Designing a minibinder against a DUF6950 protein's exposed strand

An exposed β-strand edge offers backbone hydrogen bonds, but water can satisfy those too. A binder that pairs with such an edge must also suit the side chains around it, and here they are a mixture: greasy patches to cover, with acidic and basic groups close by. The target is a DUF6950 domain-containing protein from Asticcacaulis sp. AC466, possibly just one domain of it, and the binder is a 70-residue miniprotein. Every structure and binding effect described here is a computed prediction, not a measurement.

Target sequence: MNSNRLGGFLDRAFDTPFGWRTHDCLIWPANWVALVSGRDPAAPWRNAYHDARSALRLVSDAGGIEALVRTAMAREGFEMTDTPTVGDVGLVHIISGRGVAELAGGICTAPGHWCNLTANGLLEGRARHALAFRIEAA

Starting binder: MRLPEKLAAALRAALAVIEEMRRKGYPEARGRIRLDIDDDDDDDEDDAPVRVTVEVLLIPGKTGERRFDF

Predicted structure:
Amino acid sequence: MNSNRLGGFLDRAFDTPFGWRTHDCLIWPANWVALVSGRDPAAPWRNAYHDARSALRLVSDAGGIEALVRTAMAREGFEMTDTPTVGDVGLVHIISGRGVAELAGGICTAPGHWCNLTANGLLEGRARHALAFRIEAA
Amino acid sequence: MRLPEKLAAALRAALAVIEEMRRKGYPEARGRIRLDIDDDDDDDEDDAPVRVTVEVLLIPGKTGERRFDF
Repeated sequence: MNSNRLGGFLDRAFDTPFGWRTHDCLIWPANWVALVSGRDPAAPWRNAYHDARSALRLVSDAGGIEALVRTAMAREGFEMTDTPTVGDVGLVHIISGRGVAELAGGICTAPGHWCNLTANGLLEGRARHALAFRIEAA
Repeated sequence: MRLPEKLAAALRAALAVIEEMRRKGYPEARGRIRLDIDDDDDDDEDDAPVRVTVEVLLIPGKTGERRFDF
């Protein structure tokens, strides 16, 4: 069930231009969660920023990206998992082109594999999660 | 080369393709970048081969694909 819907969602994400607040590394996984579960962990964020600078302020005010995500997901009743599977979401360690590790929101495509939205498009592959949340269809 | 350096180099190669397409007349080009690590063998994980596949969306309905091994 979730794998078929995810494939279509990824294809649409590839076709959609990057945009802060609408189609970015934080909002994009939340859009998937809302579609599948009917609950929107990003609802408080959707009016809280409009560019990279205001996004960083939101993150800083929350105490970091991990705190921001944990609070938002807990508020909507999503449970953490140590064994994410296809369609789950989380924060993932990715490597930039400069070799710097960063945390980014992503969608699990298989155990140990993730897809992340960036300004240049989708990045897929093996990665370690820092946090992961079980997403069940409504 | 060590695995983190291979991953960074692979990502840079994919980004270079996208930037090249932007310069060649597709300013809104973007990619779907897949990094594959072959570390299931008895090889040292720090020395695992990396393949990067980048599918580039040039304009709606037009894509290209490139692959690199590291």

The binder's first strand pairs with the target's backbone from Asn120 to Glu124. Its helix lies against the target's Ile95 and Asn120, and its second strand covers the target's Phe14. Each mutant is made from the current lead, initially this starting design, and compared with it. Mutations always refer to the binder.

1. L11Q, I33T and D39Q give a far poorer predicted binder. In the helix, Gln11 adds a hydrogen bond to the backbone of target Ile95, and in the first strand Thr33 keeps the pairing. Loop residue 39, now neutral, loses its salt bridge to target Arg126, although the binder's Arg34 gains one to target Glu124. The new polar contacts may not repay the lost bridge and hydrophobic surface.

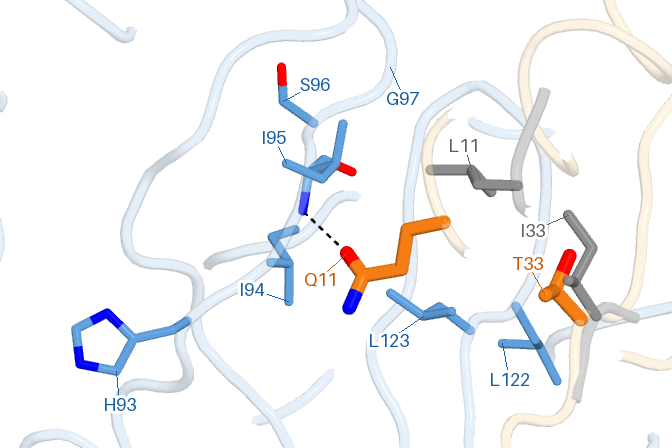
L11Q and I33T near target Ile95 and Leu123, with old side chains gray, new ones orange and target residues blue. In every panel, a dashed line is a polar contact in that particular model; some don't hold up in repeat predictions, and the text doesn't count them.

2. With P4A, I18V and R30W, the predicted binder is far poorer, and no reliable binding pose emerges. Binder Pro4 and Ile18 have little or no target contact in the lead, whereas Arg30, in the first strand, hydrogen-bonds to the backbone of target Phe14 and Asp15. Tryptophan lacks arginine's flexible, positively charged tip, making R30W the likeliest cause.

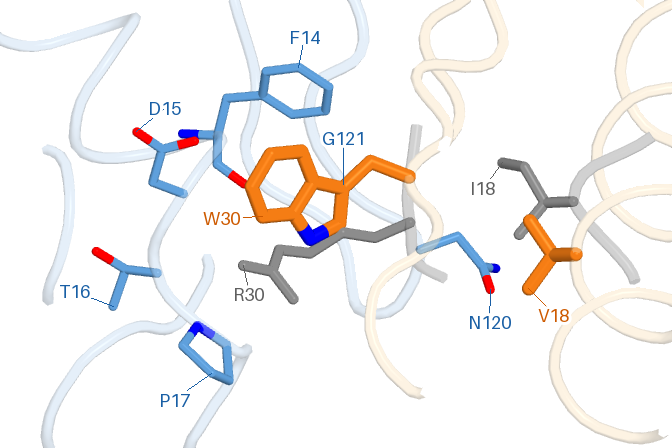
R30W and I18V laid onto the lead's pose, near target Phe14, Asp15 and Asn120.

3. Combining L35A with L57M makes a much poorer predicted binder, whose position on the target is uncertain. The lead's two strand leucines rest against target Leu123 and Phe14, respectively. Alanine is short and a weak strand former, and methionine is more flexible than leucine, so either could loosen the fit.

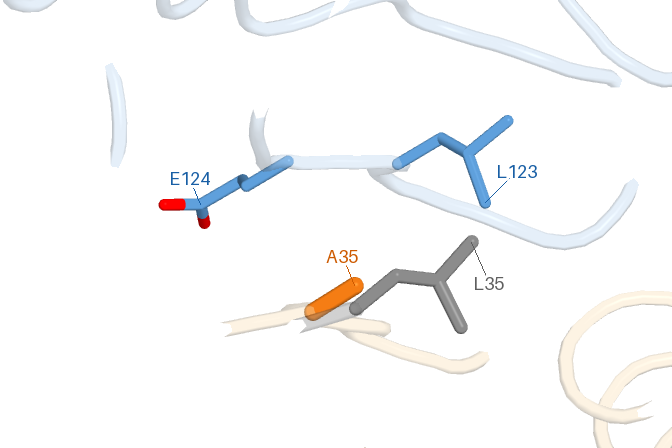
L35A beside target Leu123 and Glu124.

4. The mutant with A8R, R32I and E55F is a far poorer predicted binder and cannot be placed with confidence. In the lead, first-strand Arg32 forms salt bridges with target Asp11 and Glu124, which isoleucine cannot do. The mutant also puts larger side chains near target Ile95 and Phe14, so crowding may contribute.

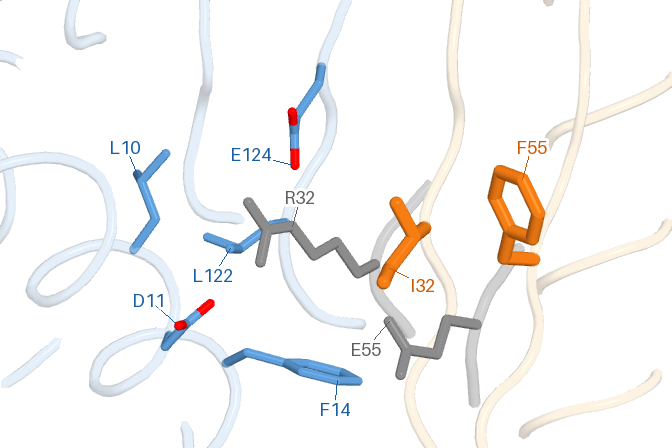
R32I and E55F laid onto the lead's pose, near target Asp11, Phe14 and Glu124.

5. L3K, L11Q and I37V produce a much poorer predicted binder. Binder position 3 stays off the interface. Gln11 again hydrogen-bonds to the backbone of target Ile95, but now rests against Leu123 in place of Ile95, while the shorter Val37 loses touch with target Arg126. As in mutant 1, the added hydrogen bond does not rescue the combination.

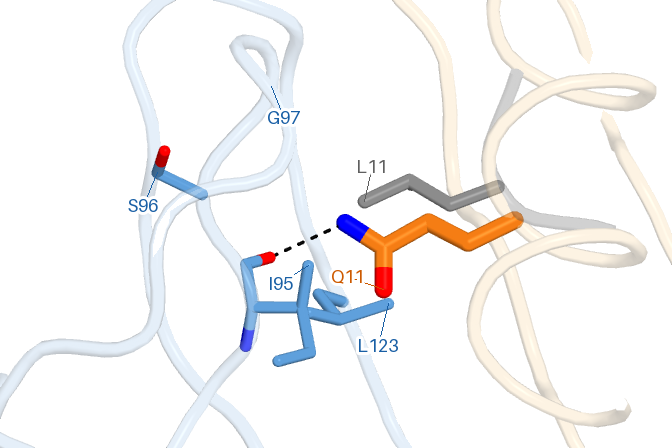
L11Q among target Ile95, Ser96, Gly97 and Leu123.

6. The pair I18L and L57V yields a far poorer predicted binder. Locally, little changes: helix residue 18 still grazes target Asn120, and Val57 still meets target Phe14. Yet the binder's untouched Arg30 loses its hydrogen bonds to the backbone of target Phe14 and Asp15. Even conservative swaps can apparently disturb a neighboring contact.

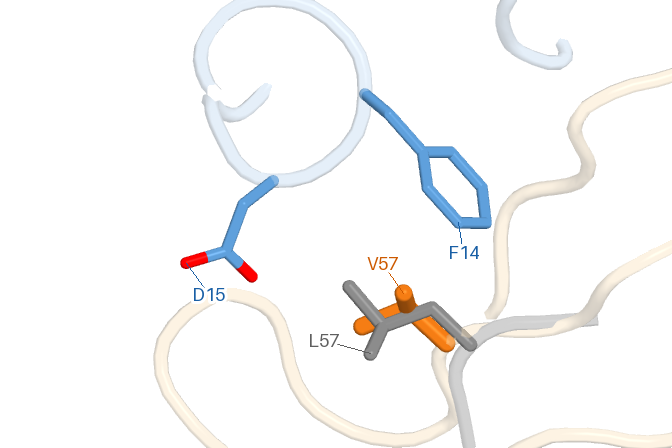
L57V next to target Phe14 and Asp15.

7. R12L, I33M and R34Y make for a far poorer predicted binder, with no trustworthy pose. Of the three original residues, only Ile33 is firmly engaged, pairing with the backbone of target Leu122 and Glu124 and leaning on Leu123. Its branched side chain favors a strand more than methionine does, which may be part of the explanation.

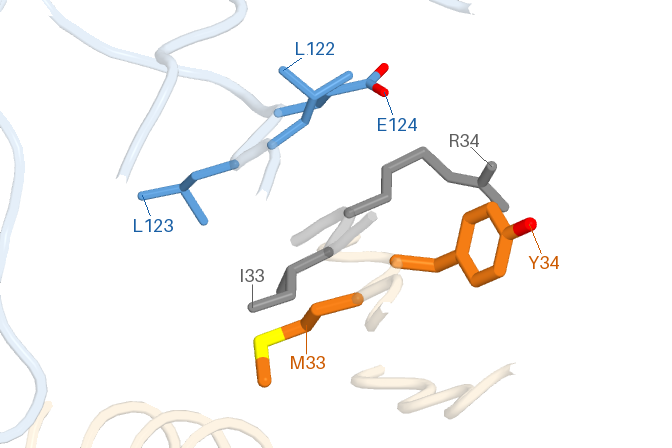
I33M and R34Y laid onto the lead's pose, along target Leu122, Leu123 and Glu124.

8. Bringing together A8R, L35F and E55A gives a much poorer predicted binder. Phe35 keeps both the strand pairing and the contact with target Leu123, while Arg8 only brushes target Gly99. The clearest loss is in the second strand, where Ala55 scarcely reaches target Phe14 and probably leaves that ring more exposed.

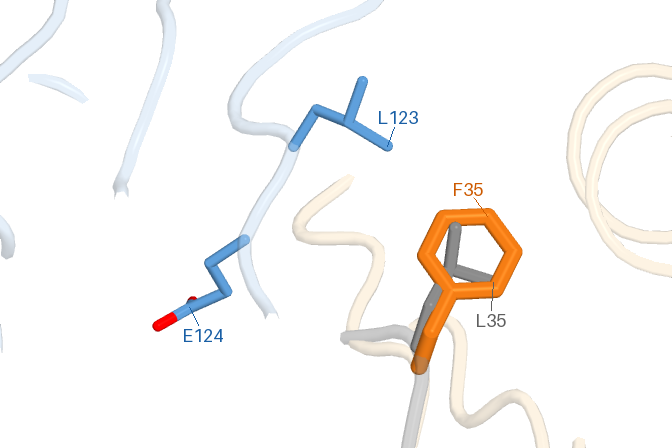
L35F beside target Leu123 and Glu124.

9. The L3F, R32Y and I33V mutant is a far poorer predicted binder, with no dependable placement. Binder position 3 has no lasting target contact in the lead, and valine preserves the branching at 33. Suspicion falls on Tyr32, which has no positive charge to offer target Asp11 and Glu124.

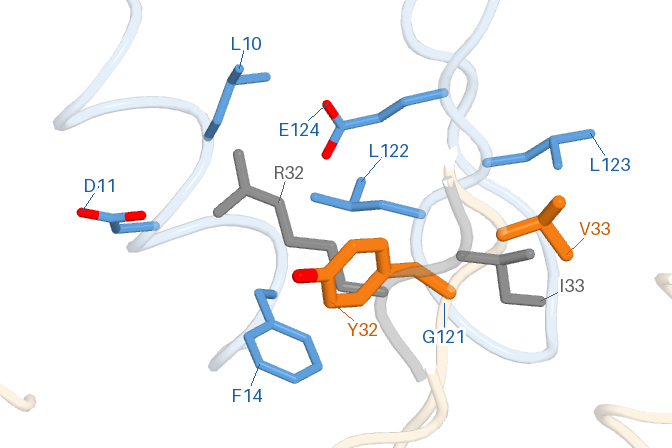
R32Y and I33V laid onto the lead's pose, near target Asp11, Leu123 and Glu124.

10. R12K, R30M and D39E result in a much poorer predicted binder, and the pose is unresolved. The mutations at 12 and 39 preserve charge. Methionine at 30 keeps a long side chain but cannot donate hydrogen bonds to the backbone of target Phe14 and Asp15, suggesting that length alone is not enough.

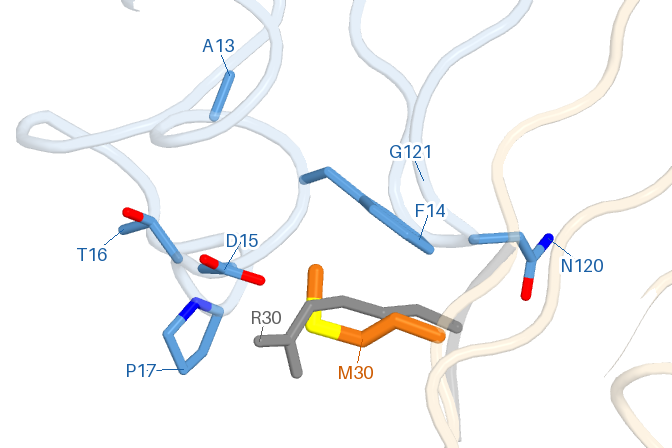
R30M laid onto the lead's pose, near target Phe14, Asp15 and Pro17.

11. With R22T, R30L and I33R, the design becomes a far poorer predicted binder and has no credible pose. Threonine is probably too short to keep helix residue Arg22's hydrogen bond to target Asn120. Leu30 cannot replace arginine's hydrogen bonds, and Arg33 brings a charge to the spot facing hydrophobic target Leu123. Any of these could be costly.

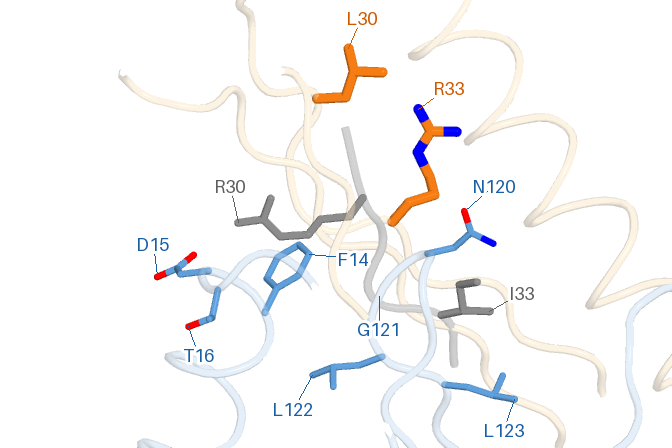
R30L and I33R laid onto the lead's pose, near target Phe14, Asp15 and Leu123.

12. L11M, L15Q and R30K give a much poorer predicted binder that cannot be reliably positioned. The lead's helix leucines lie against target Ile95 and Asn120. At binder position 30, lysine keeps the charge but lacks arginine's broad, flat hydrogen-bonding group. That shape may matter, though the helix mutations cloud the comparison.

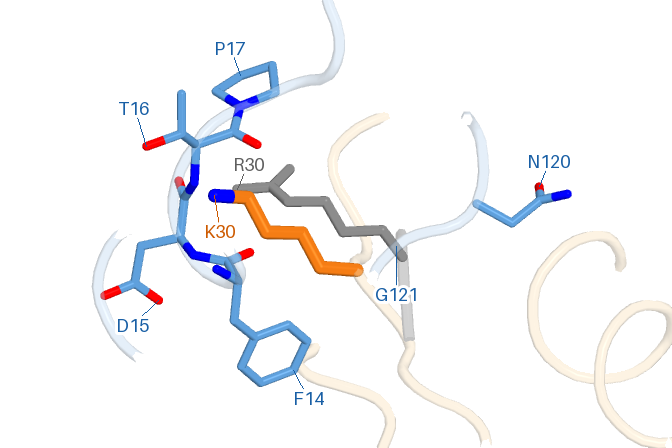
R30K laid onto the lead's pose, near target Phe14, Asp15 and Pro17.

13. Pairing L11F with R22L leaves a far poorer predicted binder, its pose in doubt. Both mutations fall in the helix. Phenylalanine may be too bulky beside target Ile95, and leucine cannot make Arg22's side-chain hydrogen bond to target Asn120.

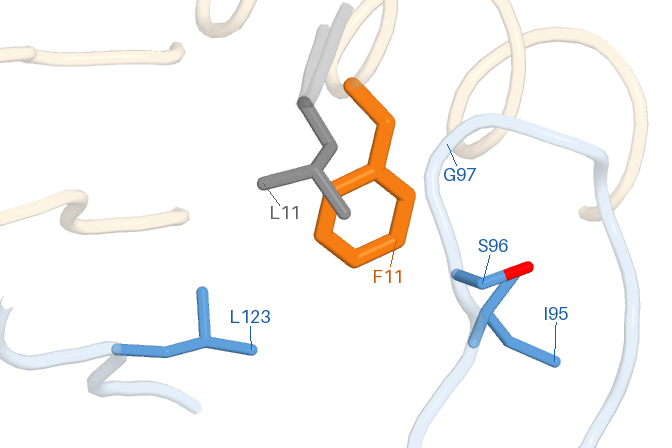
L11F laid onto the lead's pose, near target Ile95 and Leu123.

14. A8L with R32E is a much poorer predicted binder, lacking any convincing pose. Helix residue Ala8 only skims target Ile95 in the lead. The charge reversal at 32 is the stronger suspect, since it would replace salt bridges to target Asp11 and Glu124 with repulsion.

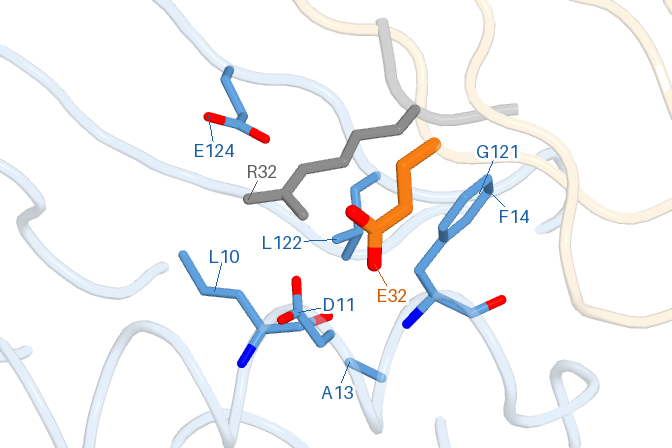
R32E laid onto the lead's pose, near target Asp11 and Glu124.

15. E28Q, L35I and D40R give a better predicted binder, which becomes the current lead. Loop residues 28 and 40 make no lasting target contact before or after, and Ile35 keeps leucine's contact with target Leu123 and backbone pairing with Glu124. The contacts therefore do not explain the gain. Isoleucine's strand preference or the binder's reduced negative charge might help, but neither is tested alone.

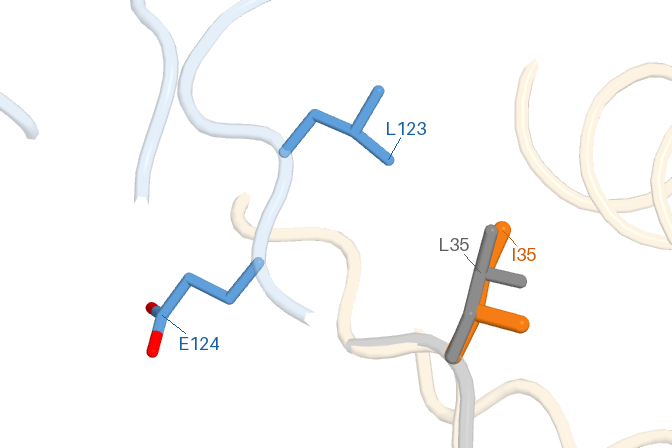
L35I beside target Leu123 and Glu124.

16. Adding L7Q and E55L makes a better predicted binder, and both are carried forward. In the helix, Gln7 touches target Ile95, where Leu7 had no consistent contact. In the second strand, Leu55 meets target Phe14 as glutamate did, but with a nonpolar surface. Leucine may suit that ring in size as well as chemistry, since alanine and phenylalanine here both appear in poorer combinations. The credit cannot be divided between the two mutations.

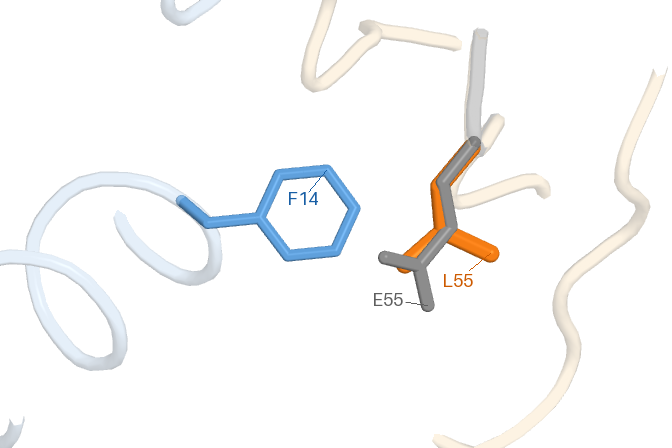
E55L against target Phe14.

17. I59K and R67T give a predicted binder about as good as the current lead, which stays in place. These positions, in the binder's second and third strands, have no persistent target contact either way, consistent with the lack of effect.

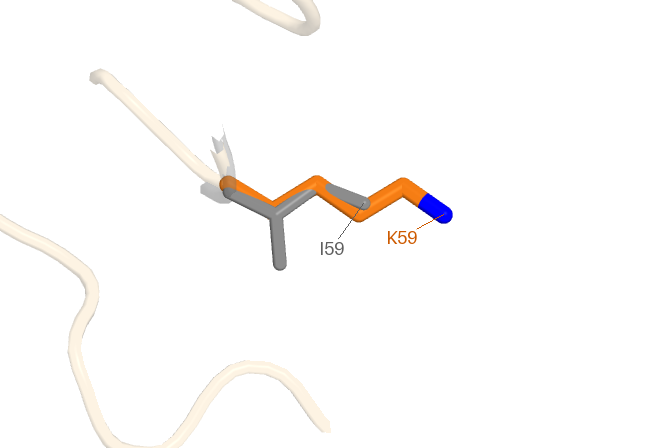
I59K, with no target residue close enough to be drawn.

The best design overall is mutant 16, carrying L7Q, E28Q, L35I, D40R and E55L. It is a far better predicted binder than the start, and its interface is modelled with confidence.

Final binder: MRLPEKQAAALRAALAVIEEMRRKGYPQARGRIRIDIDDRDDDDEDDAPVRVTVLVLLIPGKTGERRFDF

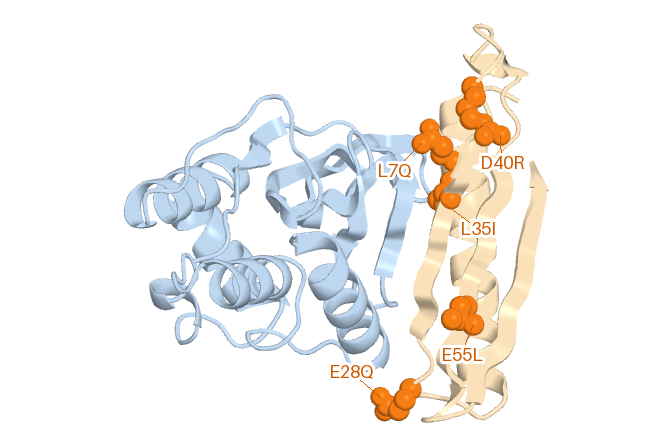
The final complex, with the target pale blue, the binder pale orange and side chains that differ from the start as orange spheres.

What does this target want? The predictions favor a binder strand, residues 31 to 35, paired with the target's Asn120 to Glu124, with branched, hydrophobic Ile33 and Ile35 against target Leu123. They favor Arg30 for the backbone of target Phe14 and Asp15, and Arg32 for target Asp11 and Glu124. At the strand's far end, binder Ile37 and acidic Asp39 meet target Arg126.

Around that strand, the preferred design covers target Phe14 with Leu55 and Leu57. Its helix sets Gln7 against target Ile95, Leu11 against Ser96, and Ala8 and Arg12 against Gly97, while Leu15 and the hydrogen-bonding Arg22 engage target Asn120.

Because mutations always come in groups, each position's role remains an inference. Still, the predictions argue against replacing binder Arg22, Arg30 or Arg32, altering Leu11 or Leu57, adding bulk at position 8, or trimming positions 35 and 55 to alanine. They favor keeping the charged and hydrogen-bonding anchors intact, with medium-sized aliphatic side chains over the target's greasy patches.